Student: The target is an antitoxin Xre/MbcA/ParS-like toxin-binding domain-containing protein from Roseobacteraceae: MTEAGDVYPLPTDIATRLSELGMTGAAHTESVKFVYSLRKWTGDTDAAFEWFSELPLPSFGGRTAADLVREGRVDAVKGYIERVATGGFA

The starting design is a 67-residue minibinder: SRLARKIRRIDEATDTHNFFSFVTSKALERALADPNGDEDEIRALRQTLVMLERIYNRKVQEILASP

Predicted starting complex, target first:
Amino acid sequence: MTEAGDVYPLPTDIATRLSELGMTGAAHTESVKFVYSLRKWTGDTDAAFEWFSELPLPSFGGRTAADLVREGRVDAVKGYIERVATGGFA
Amino acid sequence: SRLARKIRRIDEATDTHNFFSFVTSKALERALADPNGDEDEIRALRQTLVMLERIYNRKVQEILASP
């Protein structure tokens, strides 16, 4: 049993789960980054993945963050995260 | 249009509210599921959800009342 596996499995796990959702190429790469960064907020990987793949965003017509990334609108998702991270309680 | 601007402002407020409510609800779910759960943490998380609702409701009322 490896100690290193317990510390670093999350990027690989995230990548596998995103591939199972049909993410490929640049969309896959950007989605991995988003889900990984969301863990700081959500407290675990499953919650981060649920937010990214399932939570509708009213500002984007009910599309999820994953939908936006599939459409090539990565900058819109980045702007959303920055807005929430810097102005959520202002 | 003025109506479109109000809808956009409400949608943006709803985005922010939904994000922090989701985050807080997941923390609460974990704390409730933990057999060693901290009652002070659970109480604080429930209070946070109440505060988030009050902030959101105030913001929406403010937008609706605007010219």

Where do they meet?

Tutor: The binder's first helix lies across a hydrophobic patch formed by the target's W41, W51 and V84. On one side are the target's P58, S59, Y80 and R83; on the other, its T42 and acidic D44 and E50. Every structure and effect here is predicted, with no experimental confirmation.

Student: Binder R30 hydrogen-bonds to the backbone of target T42, rests against G43 and forms a salt bridge with D44. Does R30D favour binding?

Tutor: It is predicted to disfavour binding strongly, and no reliable binding pose emerges. Aspartate probably falls short of that backbone and repels D44.

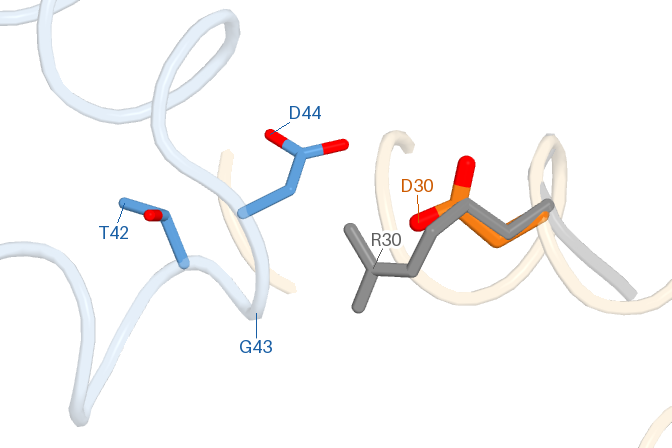
R30D overlaid on the earlier pose near T42, G43 and D44, with the old side chain gray, the new one orange and target residues blue. Only one of the repeated predictions is pictured each time, with dashes for its possible hydrogen bonds; the text goes by what most predictions agree on, which may be fewer bonds.

Student: Binder D38, in a loop, and I55, in the second helix, make no steady target contact. How does D38S+I55A rank against the parent sequence, our best so far?

Tutor: The parent is predicted to bind more strongly, and the variant's placement is uncertain. Contacts don't explain this; perhaps the binder's own fold suffers.

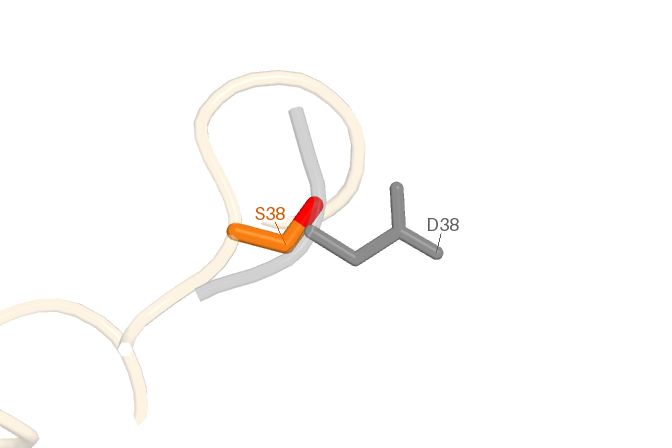
D38S, with no target residue close enough to draw.

Student: Binder E12 hydrogen-bonds through its backbone to target S59. How would E12R change engagement?

Tutor: It strengthens predicted engagement and joins the parent sequence. R12 lies against target R83. Both are positive, so the benefit may come from packing.

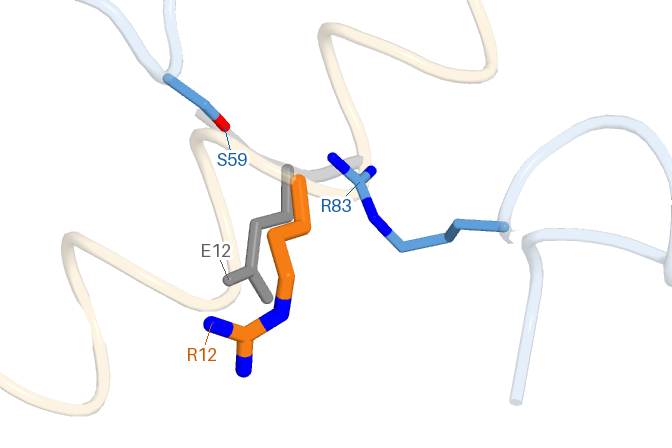
E12R beside target S59 and R83.

Student: In this parent, binder F20 touches target W41, while binder E39 has no steady target contact. Does F20Q+E39Q favour binding?

Tutor: It greatly favours modelled binding, and both mutations carry forward. Q20 hydrogen-bonds to the backbone of target V84 and A85, Q39 stays off the interface, and binder T16 shifts from target G88 to G87. An amide plausibly suits that exposed backbone, though neither mutation is tested alone.

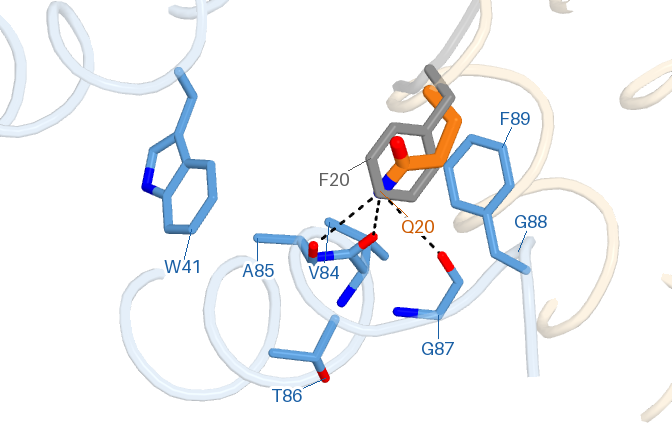
F20Q among target W41, V84, A85 and G87.

Student: Binder F19 nestles among target W41, W51, I81, V84 and A85, and binder R30 still pairs with target D44. Which binds more strongly, F19S+R30L or the parent?

Tutor: The parent, by a wide predicted margin; the variant finds no dependable pose. Serine likely leaves the hydrophobic patch unfilled, and leucine cannot form a salt bridge. Either or both could be responsible.

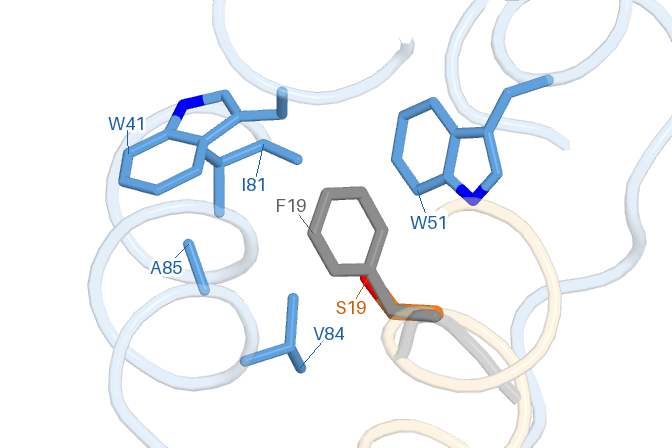
F19S overlaid on the earlier pose, with target W41, W51, I81, V84 and A85.

Student: Binder F22 sits against target A47, E50, W51 and L55. What would F22V do to engagement?

Tutor: It sharply weakens computed engagement, leaving no convincing complex. Short, branched valine probably cannot span the surface the ring covers.

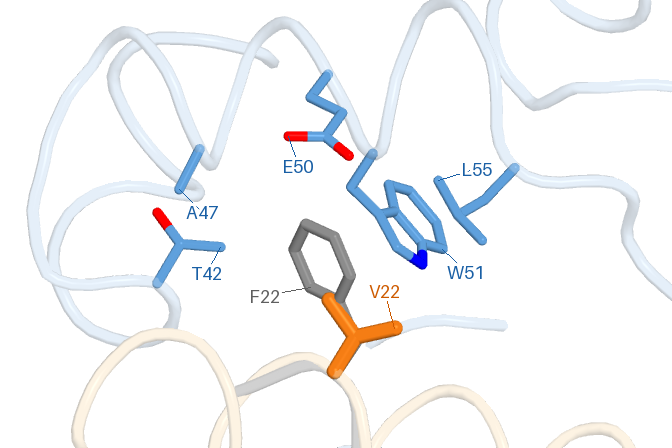
F22V overlaid on the earlier pose, with target A47, E50, W51 and L55.

Student: Binder D15 hydrogen-bonds to target S59 and Y80 and forms a salt bridge with R83, while binder F19 fills the hydrophobic patch. Does D15E+F19N favour binding?

Tutor: It is expected to disfavour binding heavily, with no trustworthy pose. Glutamate keeps the charge but may overreach its partners, and polar asparagine seems poorly matched to the patch. Their effects cannot be separated here.

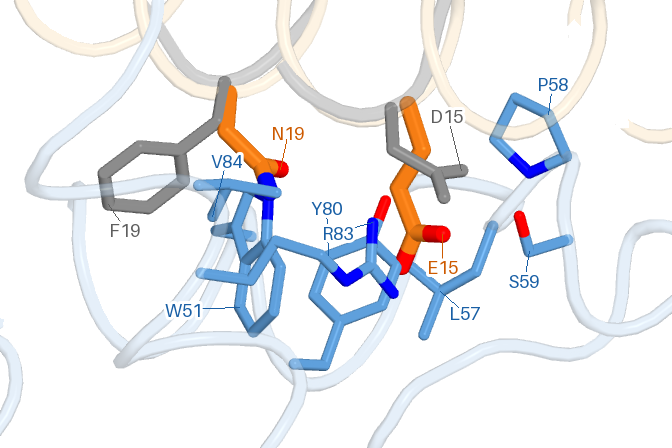
D15E+F19N overlaid on the earlier pose, with target W51, S59, Y80, R83 and V84.

Student: Back at binder F22, beside target E50 and W51, how does F22R rank?

Tutor: The parent is predicted to bind far more strongly, and the variant cannot be placed reliably. Arginine could in principle pair with E50, but apparently cannot replace an aromatic ring on this largely nonpolar surface.

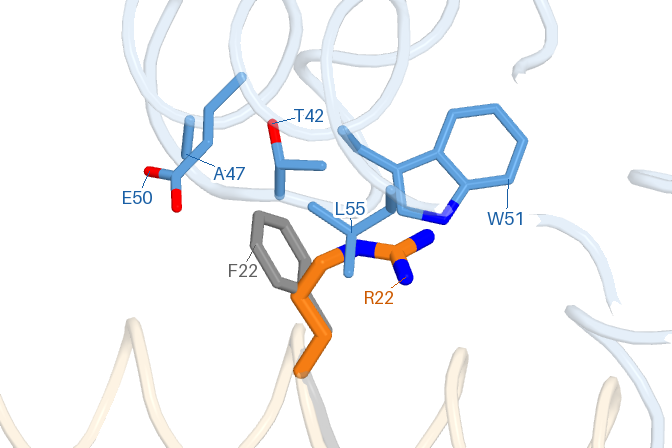
F22R overlaid on the earlier pose, with target A47, E50, W51 and L55.

Student: Binder N18 grazes target P58, and binder V23 rests on target W41 and T42. How would N18S+V23A change engagement?

Tutor: It weakens predicted engagement. S18 only brushes target L55 and P58, and A23 scarcely reaches W41 and T42. Binder D11 also loses target P58, binder F19 loses I81, and binder Q20 loses its bond to V84. Smaller side chains may seat the helix less snugly, though neither mutation is isolated.

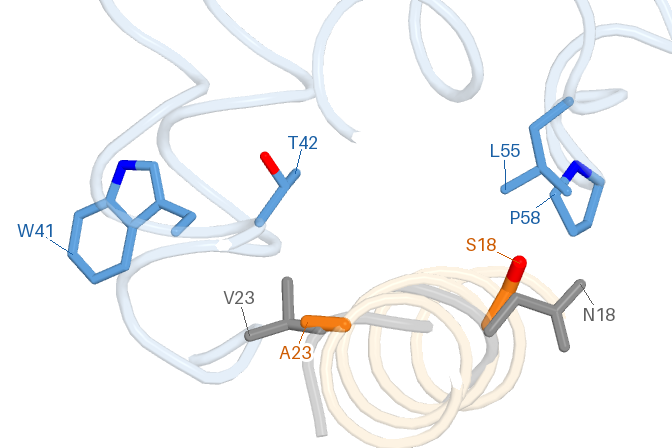
N18S+V23A with target W41, T42, L55 and P58.

Student: Binder R12 leans on the like-charged target R83, and binder I55 has no steady target contact. Does R12K+I55T favour binding?

Tutor: It favours predicted binding, and this design becomes the parent sequence. K12 still touches R83, T55 stays off the target, and binder F19 trades target I81 for L38. Lysine may ease the repulsion while preserving packing, but I55T could contribute too.

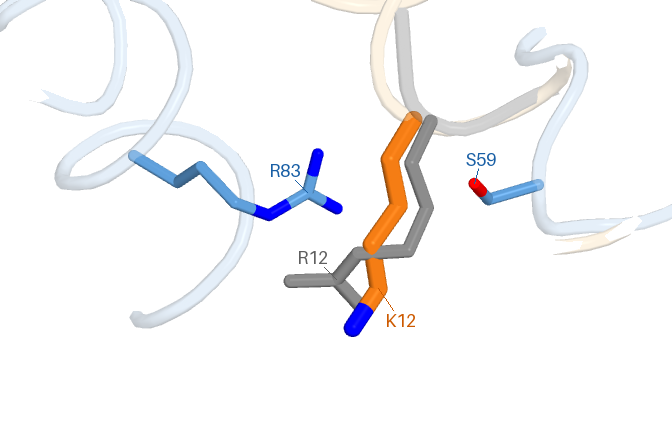
R12K beside target S59 and R83.

Student: Binder F19 now touches target L38, W41, W51, V84 and A85, and binder F22 covers A47, E50, W51 and L55. How does F19L+F22Y compare with the parent?

Tutor: The parent's modelled binding is much stronger, and the variant has no well-defined pose. Both mutations look conservative, but leucine may underfill the patch, or tyrosine's hydroxyl may fit poorly.

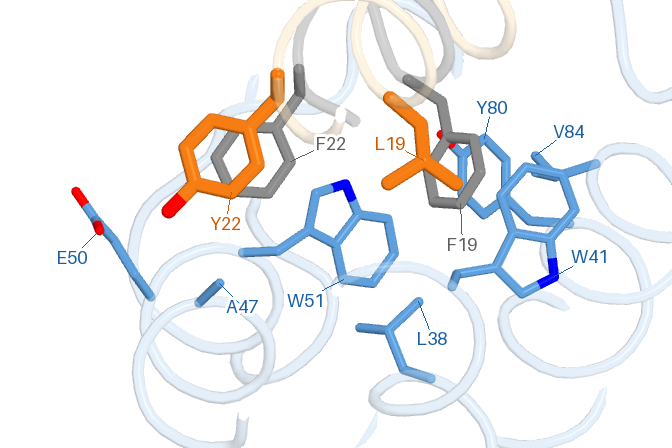
F19L+F22Y with target L38, W41, A47, E50, W51 and V84.

Student: Binder D11 lies against target P58 and S59. How would D11N affect engagement?

Tutor: Predicted engagement is essentially unchanged, so the parent stays. N11 keeps only the P58 contact, suggesting that the negative charge is dispensable.

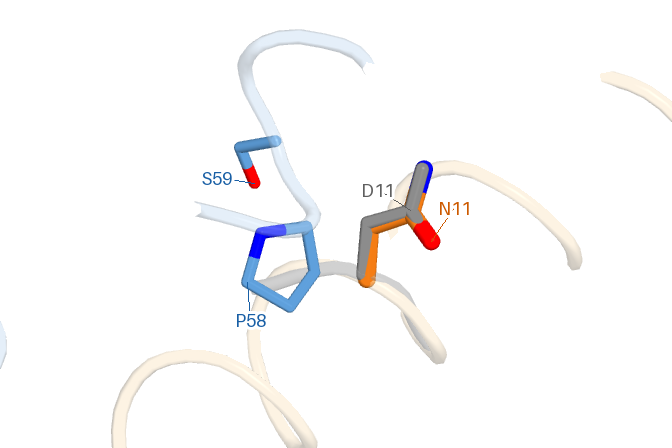
D11N beside target P58 and S59.

Student: Does D11L, against that same target loop, favour or disfavour binding?

Tutor: Neither, in the prediction, so D11 remains. Leucine also rests on target P58, which seems to accept polar and nonpolar neighbours alike.

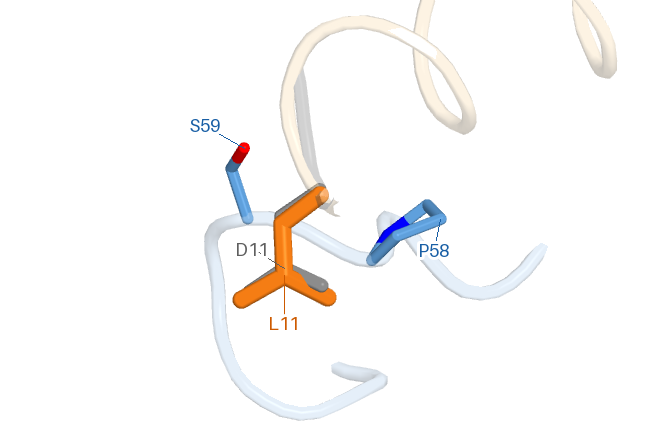
D11L beside target P58 and S59.

Student: Binder K12 touches target R83, while binder H17 has no steady target partner. How does K12R+H17Y rank?

Tutor: The two designs look equivalent in predicted binding, and the parent is kept. R12 again brings like charge near R83. Binder Y17, T16, T55 and Y56 all gain contact with target F89, but T16 loses target G87 and binder F19 loses L38. The gains and losses may cancel.

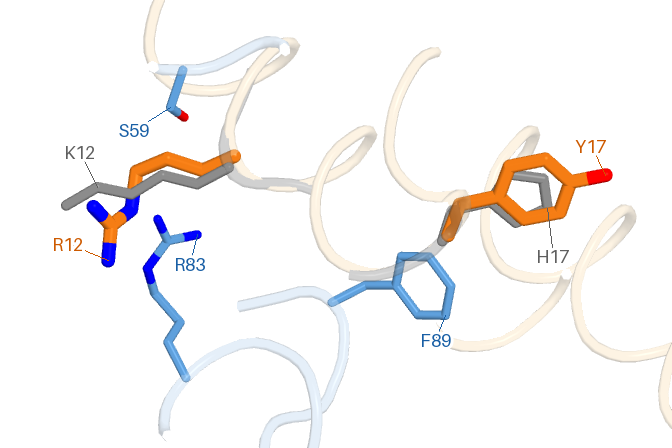
K12R+H17Y with target S59, R83 and F89.

Student: Binder D15 bonds with target S59, Y80 and R83, and binder T16 touches target G87. How would D15S+T16D change engagement?

Tutor: It greatly weakens expected engagement, and the pose becomes uncertain. Serine cannot keep the salt bridge, and an aspartate one position along probably points the wrong way to restore it. T16D could also do harm independently.

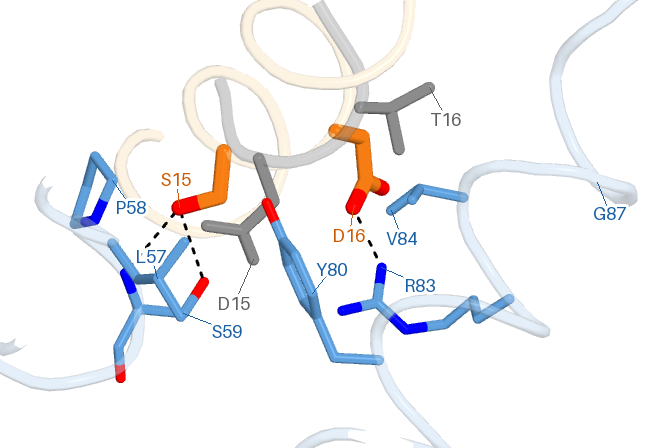
D15S+T16D with target S59, Y80, R83 and G87.

Student: Binder D11 touches target P58 and S59, and binder R30 meets target T42, G43 and D44. Does D11F+R30N favour binding?

Tutor: It strongly disfavours computed binding. F11 retains P58, but N30 merely skims D44, and binder V23 loses T42. Given the earlier tolerance at position 11, losing arginine's bonds is the likelier cause, though the pair does not prove it.

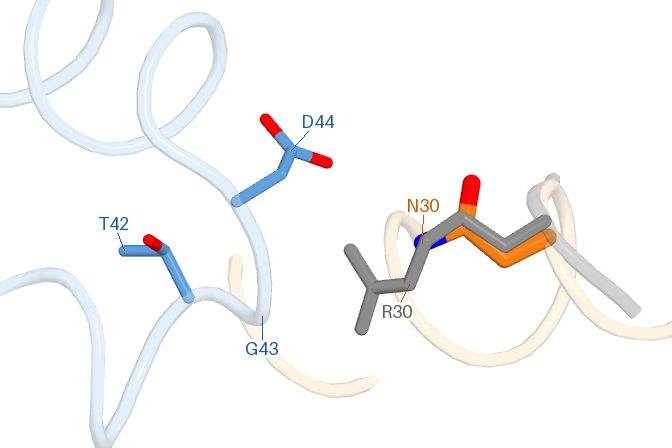
R30N beside target T42, G43 and D44.

Student: How does R30Q, replacing that same partner of target T42 and D44, rank against the parent?

Tutor: The parent is predicted to be far stronger, with no credible pose for the variant. Glutamine can donate hydrogen bonds, so arginine's charge, reach or both seem to matter.

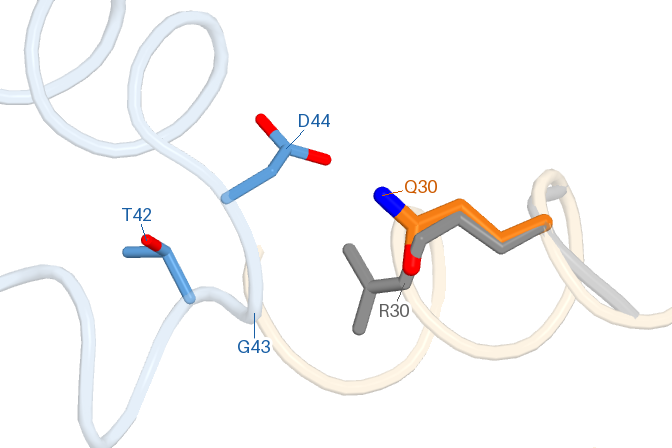
R30Q overlaid on the earlier pose, with target T42, G43 and D44.

Student: Binder K12 rests against target R83, and binder Y56 makes no steady target contact. How would K12Y+Y56H change engagement?

Tutor: It leaves modelled engagement about the same, so the parent stands. Y12 touches R83 and hydrogen-bonds to it through its own backbone, while H56 stays off the target. Binder T16 moves from target G87 to G88, and binder D15 loses P58. Position 12 seemingly needs no positive charge.

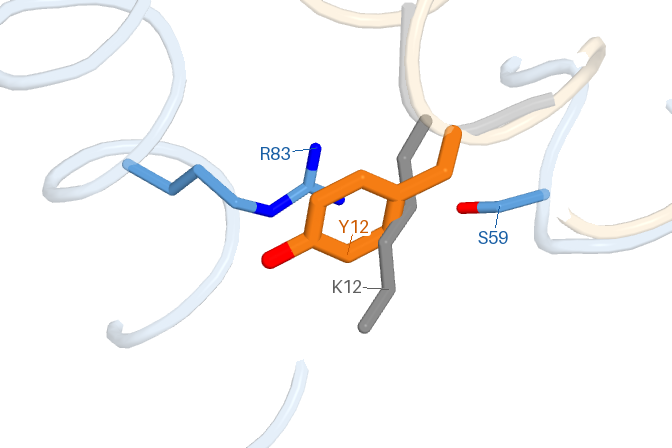
K12Y beside target S59 and R83.

Student: Which design is best overall?

Tutor: The one carrying E12K+F20Q+E39Q+I55T, which has a confidently modelled interface and is predicted to bind far better than the start: SRLARKIRRIDKATDTHNFQSFVTSKALERALADPNGDQDEIRALRQTLVMLERTYNRKVQEILASP

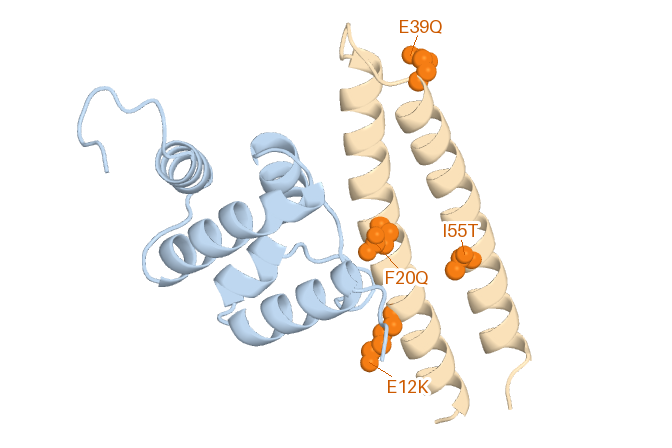
The final complex, with the target pale blue, the binder pale orange and side chains that differ from the start as orange spheres.

Student: What does this target want from a binder?

Tutor: The predictions favour a helix with a hydrophobic centre and a charged anchor on each side. Binder F19 and F22 cover the patch around target W41 and W51, with V23 alongside. Binder D15 supplies a short acid to target S59, Y80 and R83, and binder R30 a long base to target T42 and D44. Single mutations support F22 and R30, whereas the case for D15, F19 and V23 rests on paired ones. Binder K26 also pairs with target E50, but is never varied.

At the binder's edges, the predictions favour Q20, which reaches the target backbone, though it arrives together with E39Q. They also favour a side chain at 12 that can lie along target R83, while position 11 accepts aspartate, asparagine or leucine. They argue against shrinking the central phenylalanines or making them polar, against removing either anchor's charge, and against assuming that mutations away from the interface are harmless.